The binder covers a mostly helical surface of a DUF86 domain-containing protein from Muribaculum, where hydrophobic side chains lie among charged ones and beside a short loop. It is an antibody Fv, with VH and VL each numbered sequentially. All structures and outcomes here are computed predictions, not measurements.

Target: MREAIRDRERLLHIDEAIERLLDGSKSRIDEIREGSLEYYGIVKLLEIIGEAVYKLTSDFRDSHAETPWRQIERMRHVLVHGYYTVRYDFIKEVIETDIPILKSQIQKYLSEFD

Starting design: VH: QVQLVQSGAEVKKPGSSVKVSCKASGYTSLFTITHWVRQAPGQGLEWIGYIDEEDGETEYNQKFKDKATITADESTNTAYMELSSLRSEDTAVYYCARNALIPLYWGQGTLVTVSS VL: DIQMTQSPSTLSASVGDRVTITCSASSSINSVHWYQQKPGKAPKLLIYTTDDLASGVPARFSGSGSGTEFTLTISSLQPDDFATYYCHQRRNNLLTFGQGTKVEVK

Each trial is compared with the reference, the best design so far, which begins as the starting design.

Trial 1 puts isoleucine in place of VL Thr50, which has no steady contact, and alanine in place of VL Asp51, which forms a salt bridge with target Lys108. Predicted binding is weaker. Ile50 packs against Lys108, but the bridge and VL Thr49's contact with that lysine disappear. The new packing probably cannot replace the charge pair.

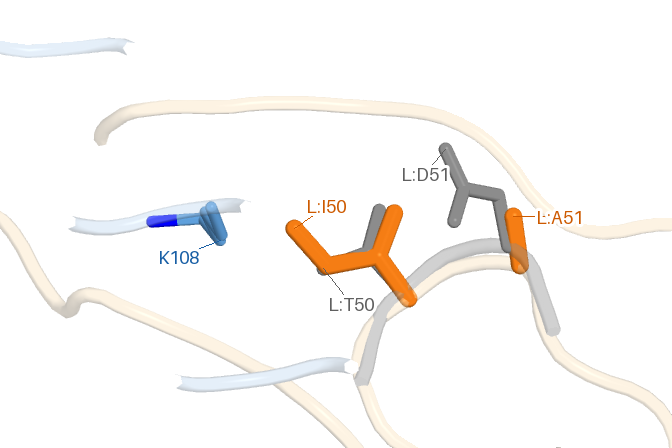
Isoleucine at VL 50 and alanine at VL 51 near target Lys108, with old side chains gray, new ones orange and target residues blue. Dashes in these pictures mark polar contacts in a single prediction; the discussion ignores those that don't recur across predictions.

Trial 2 tests glutamine in place of VL Asn30, which rests on target His64 and Glu66, and leucine in place of VL Asn93, which grazes target Pro68 and Gln71. Predicted binding hardly moves. The longer Gln30 adds target Tyr109 and a hydrogen bond to the backbone of target Ser63, to no evident benefit, while Leu93 stays peripheral.

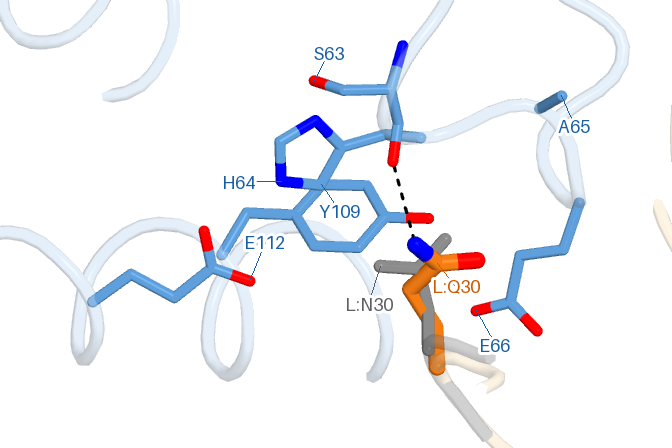
Glutamine at VL 30, with target Ser63, His64, Glu66 and Tyr109.

Trial 3 has tyrosine in place of VH Phe31, which packs on target Gln71 and Ile72, and serine in place of VL Arg90, which lies against target Pro68 and hydrogen-bonds to the Glu66 backbone. The pair is predicted to be harmless. Tyr31 shifts to target Glu93 and Ser90 nearly loses touch, so the original contacts seem dispensable.

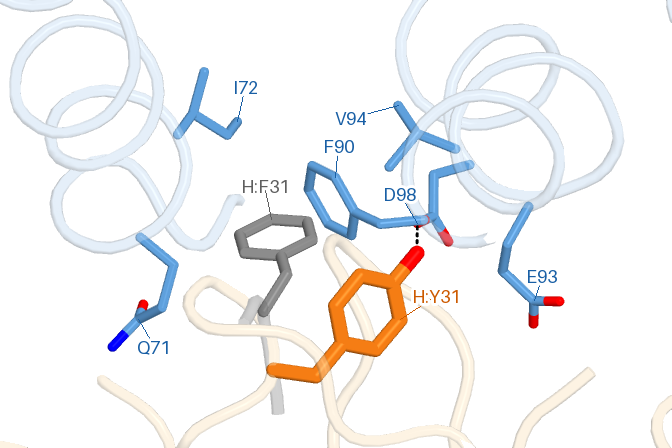
Tyrosine at VH 31, with target Gln71, Ile72 and Glu93.

Trial 4 places glutamate in place of VL Asp51, the partner of target Lys108, and phenylalanine in place of the lightly engaged VL Asn93. This design is predicted to bind more weakly. Phe93 packs on target Pro68 and Gln71, but Glu51 misses the lysine, and VH Asp55 loses its bridge to target Arg70. Keeping the charge at VL 51 may not suffice without the right length, though neither swap is isolated.

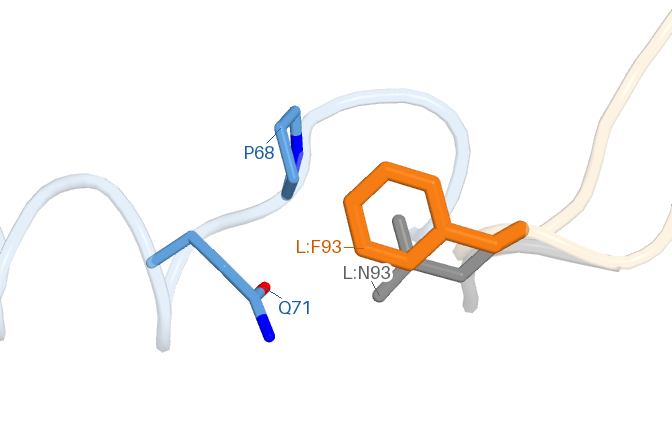
Phenylalanine at VL 93, with target Pro68 and Gln71.

Trial 5 moves to CDR-H3, with arginine in place of VH Leu101 and histidine in place of VH Leu104. Leu101 sits against target Pro68, Asp98, Ile101 and Leu102, and Leu104 against target Thr97. Predicted binding is far weaker. The complex cannot be modelled reliably, so new contacts are unknown. A charged side chain plausibly suits this largely hydrophobic patch poorly, but either swap could be responsible.

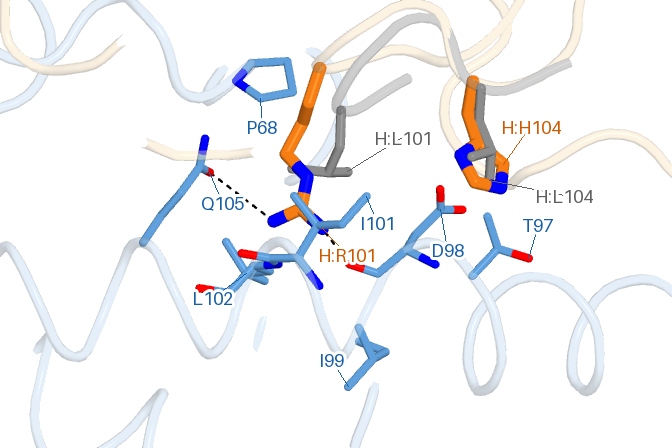
Arginine at VH 101 and histidine at VH 104, with target Pro68, Thr97, Asp98, Ile101 and Leu102.

Trial 6 uses arginine in place of VH Asp52, which bridges to target Arg70 and Arg74 and hydrogen-bonds to Gln71, and histidine in place of VH Glu54, which leans on Arg74. The combination is predicted to be harmful. Arg52 brings positive charge close to both arginines, His54 has no lasting contact, and VH Asp55 loses Arg70. Repulsion is a likely cause.

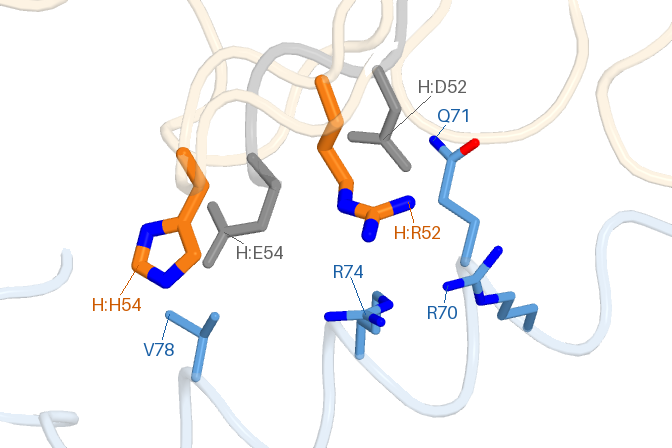
Arginine at VH 52 and histidine at VH 54, with target Arg70, Gln71 and Arg74.

Trial 7 is a single swap, leucine in place of VH Ile33, which touches target Gln71. Predicted binding is about the same. Leucine keeps that contact, suggesting that either branching pattern fits.

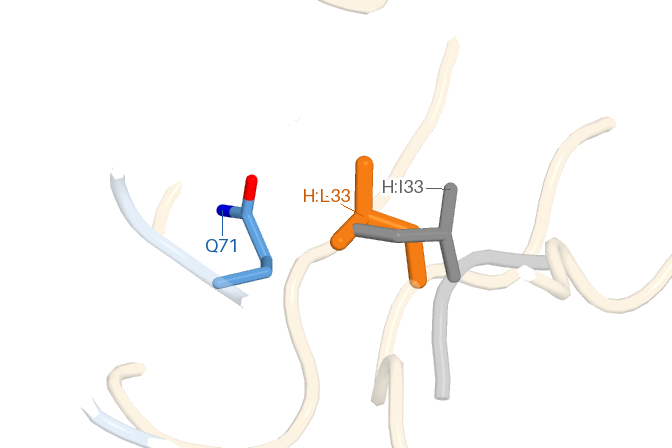
Leucine at VH 33, with target Gln71.

Trial 8 combines serine in place of VH Thr28, which brushes target Phe90, with histidine in place of VL Asn30, beside target His64 and Glu66. The design is predicted to bind more tightly and becomes the reference. Ser28 remains marginal. His30 keeps the old contacts, packs on target Tyr109, and hydrogen-bonds to target Glu112 and, through the backbone, to Glu66. Glutamine also reached Tyr109 without a gain, so the ring and these bonds may matter, although histidine is not tested alone.

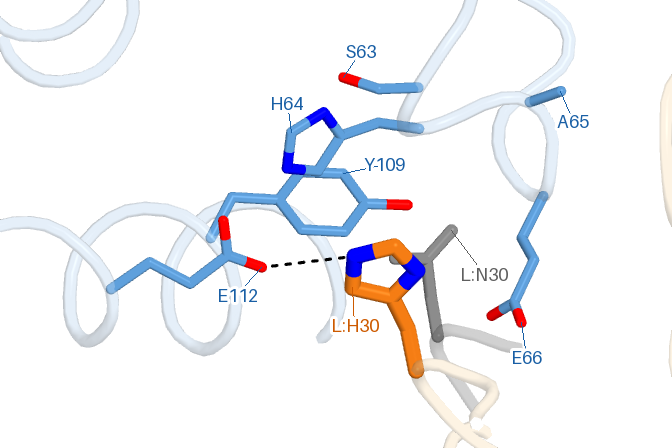
Histidine at VL 30, with target His64, Glu66, Tyr109 and Glu112.

Trial 9 tries tyrosine in place of VH Leu30, which packs on target Met75, Val78 and Phe90, and proline in place of the new VL His30, with its bonds to target Glu66 and Glu112. Predicted binding is weaker. Tyr30 loses Met75, Pro30 only rests on Glu66, and neighbouring VL Ser31 loses its backbone bond to that residue. Proline cannot donate hydrogen bonds, which may explain part of the decline.

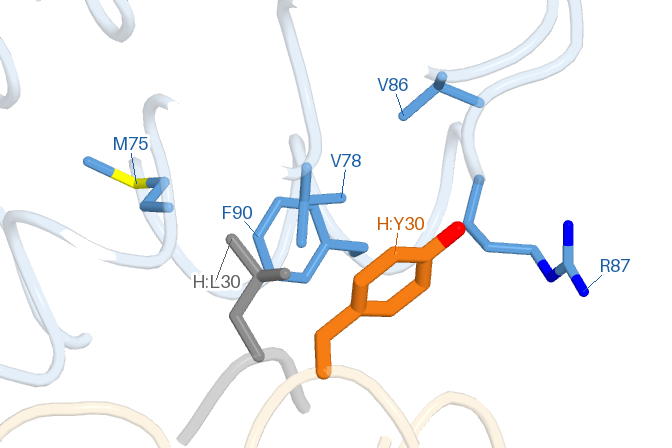
Tyrosine at VH 30, with target Met75, Val78 and Phe90.

Trial 10 pairs histidine in place of VH Ser28, at the edge of target Phe90, with glutamate in place of VH Leu101, which contacts target Pro68, Asp98 and Ile101. These swaps are predicted to be harmful. His28 packs on Phe90 as VH Tyr27 lets go. Glu101 stays in the patch and makes a backbone bond to Asp98, but a carboxylate among hydrophobic groups and near another acid is probably costly.

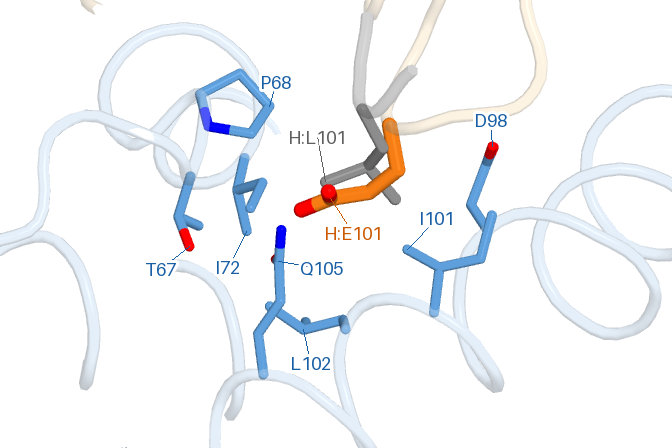
Glutamate at VH 101, with target Pro68, Asp98, Ile101 and Leu102.

Trial 11 puts phenylalanine in place of VH Ile102, which touches only target Ile101. Predicted binding is stronger, and this becomes the reference. Phe102 spreads across target Thr67, Pro68, Asp98, Ile101, Leu102 and Gln105, and forms a backbone hydrogen bond to Asp98. This swap alone accounts for the gain, probably because the ring fills space that isoleucine leaves open.

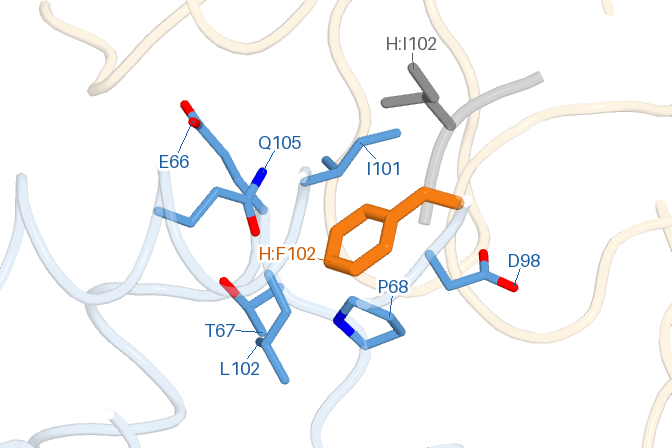
Phenylalanine at VH 102, with target Thr67, Pro68, Asp98, Ile101, Leu102 and Gln105.

Trial 12 has tyrosine in place of VH Glu54, now bridged to target Arg74, and aspartate in place of VL Ser31, which hydrogen-bonds to target Glu66. The design is predicted to bind about as tightly as the reference. Tyr54 packs on target Arg74 and Val78, while Asp31 trades Glu66 for a bridge to target Lys108. Gains and losses may cancel.

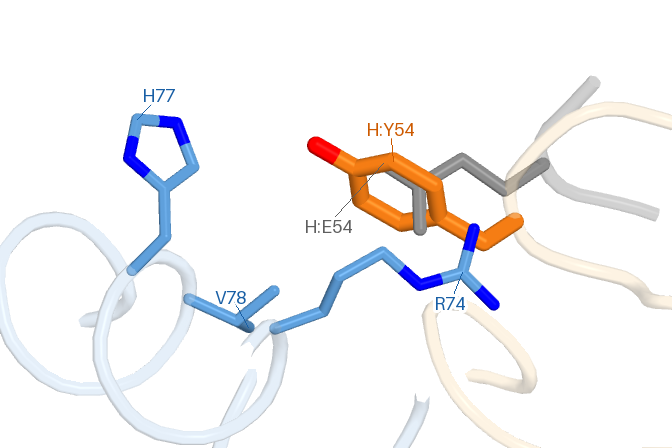
Tyrosine at VH 54, with target Arg74, His77 and Val78.

Trial 13 tests tyrosine in place of VH Pro103, which lies on target Thr97, Asp98 and Ile101, and glutamine in place of VL Ala54, which has no steady contact. The pair is predicted to be helpful and is carried into the reference. Tyr103 keeps Thr97 and gains a backbone hydrogen bond to Asp98, while Gln54 stays clear of the target. Replacing proline frees a backbone NH, a plausible explanation, though an indirect effect of Gln54 remains possible.

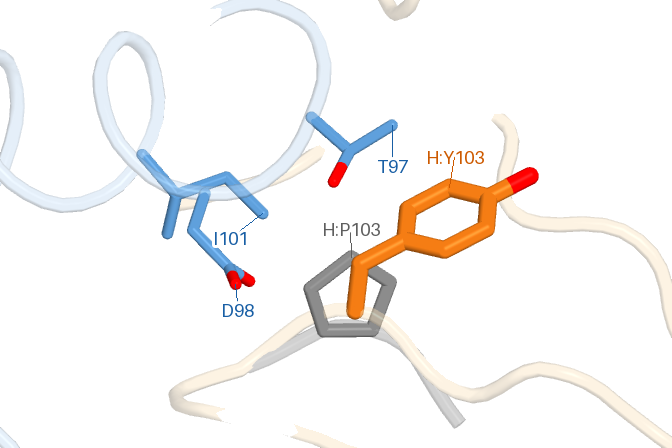
Tyrosine at VH 103, with target Thr97, Asp98 and Ile101.

Trial 14 uses aspartate in place of VH Glu54, resting on target Arg74, and phenylalanine in place of VH Leu101, now against target Gln71, Ile72 and Asp98. Predicted binding is essentially unchanged. Asp54 bridges to Arg74 and Phe101 extends to target Met75 and Val94, but VH Leu30 loses target Ile91, perhaps offsetting them.

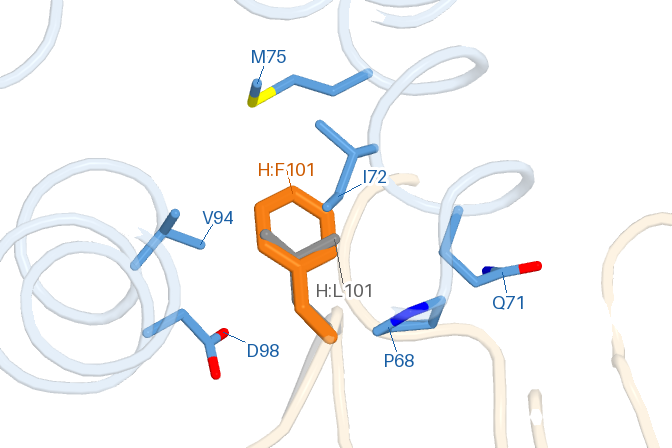
Phenylalanine at VH 101, with target Gln71, Ile72, Met75, Val94 and Asp98.

Trial 15 introduces tryptophan in place of VH Asp55, bridged to target Arg70, and histidine in place of VL Arg90, which packs on target Glu66. Together they are predicted to be harmless. Trp55 lies against target Arg74 and His77, and His90 against target Pro68. A new bridge from VH Glu57 to Arg74 may help cover the lost one.

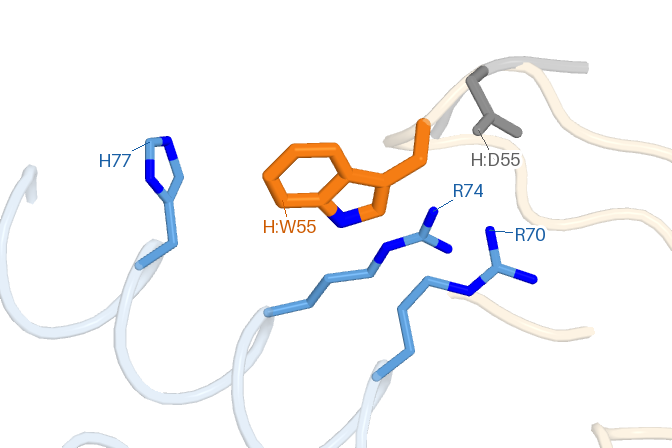
Tryptophan at VH 55, with target Arg70, Arg74 and His77.

Trial 16 isolates phenylalanine in place of VH Leu101, the neighbour of target Gln71, Ile72 and Asp98. Predicted binding stays level. The ring again reaches target Met75 and Val94 while VH Leu30 loses Ile91. Leucine apparently supplies enough hydrophobic bulk already.

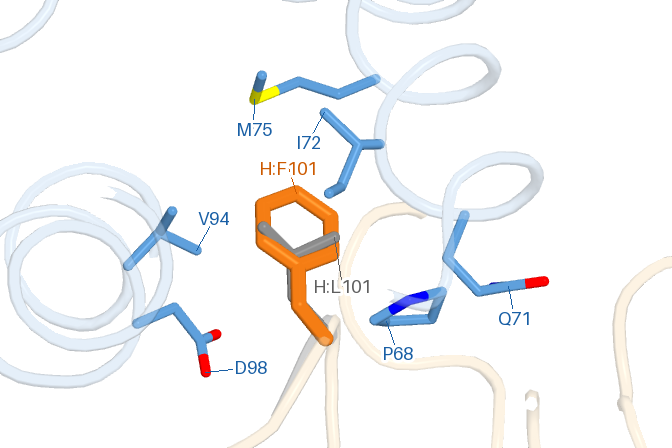
Phenylalanine alone at VH 101, with target Ile72, Met75, Val94 and Asp98.

Trial 17 puts arginine in place of VH Ser29, which touches target Val78, and tyrosine in place of VH Phe31, now against target Phe90 and Val94. There is no clear change in predicted binding. Both keep their contacts and Tyr31 adds target Glu93, but neither forms a new polar bond, which may be why little changes.

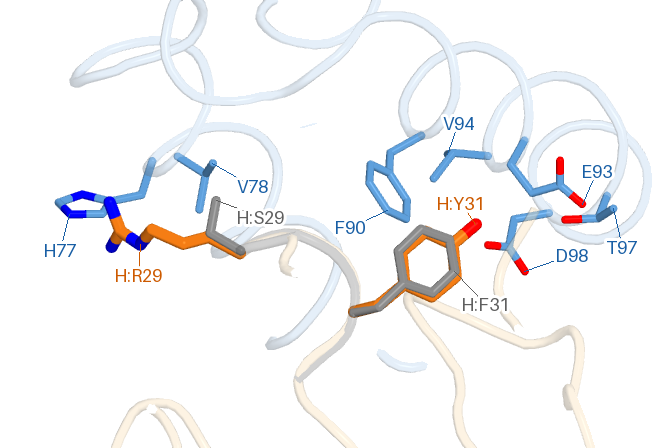
Arginine at VH 29 and tyrosine at VH 31, with target Val78, Phe90, Glu93 and Val94.

The best design comes from trial 13 and carries VH Ser28, Phe102 and Tyr103 with VL His30 and Gln54. It is predicted to bind far more tightly than the starting design, with a confidently modelled interface.

Final design: VH: QVQLVQSGAEVKKPGSSVKVSCKASGYSSLFTITHWVRQAPGQGLEWIGYIDEEDGETEYNQKFKDKATITADESTNTAYMELSSLRSEDTAVYYCARNALFYLYWGQGTLVTVSS VL: DIQMTQSPSTLSASVGDRVTITCSASSSIHSVHWYQQKPGKAPKLLIYTTDDLQSGVPARFSGSGSGTEFTLTISSLQPDDFATYYCHQRRNNLLTFGQGTKVEVK

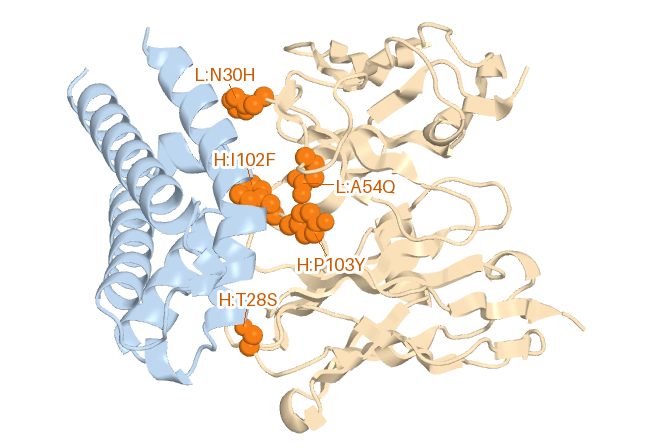
The whole final complex, with the target pale blue, the binder pale orange and side chains that differ from the start as orange spheres.

The predictions favor a hydrophobic CDR-H3 whose backbone hydrogen-bonds to target Asp98. The clearest preference is phenylalanine at VH 102, against target Pro68, Ile101 and Leu102. VH 101 takes leucine or phenylalanine, and the best design has tyrosine at VH 103. VH Leu30 and an aromatic residue at VH 31 cover the patch around target Met75, Val78 and Phe90.

Around this core, the predictions favor aspartate at VH 52 facing the target's arginines, and histidine at VL 30 reaching target Glu66, Tyr109 and Glu112. Aspartate at VL 51 seems worth keeping, although its bridge to target Lys108 is not a steady contact in the final model. VH 54, VH 55 and VL 90 appear more permissive. The predictions argue against charge at VH 101, positive charge at VH 52 and proline at VL 30, each on evidence from paired swaps.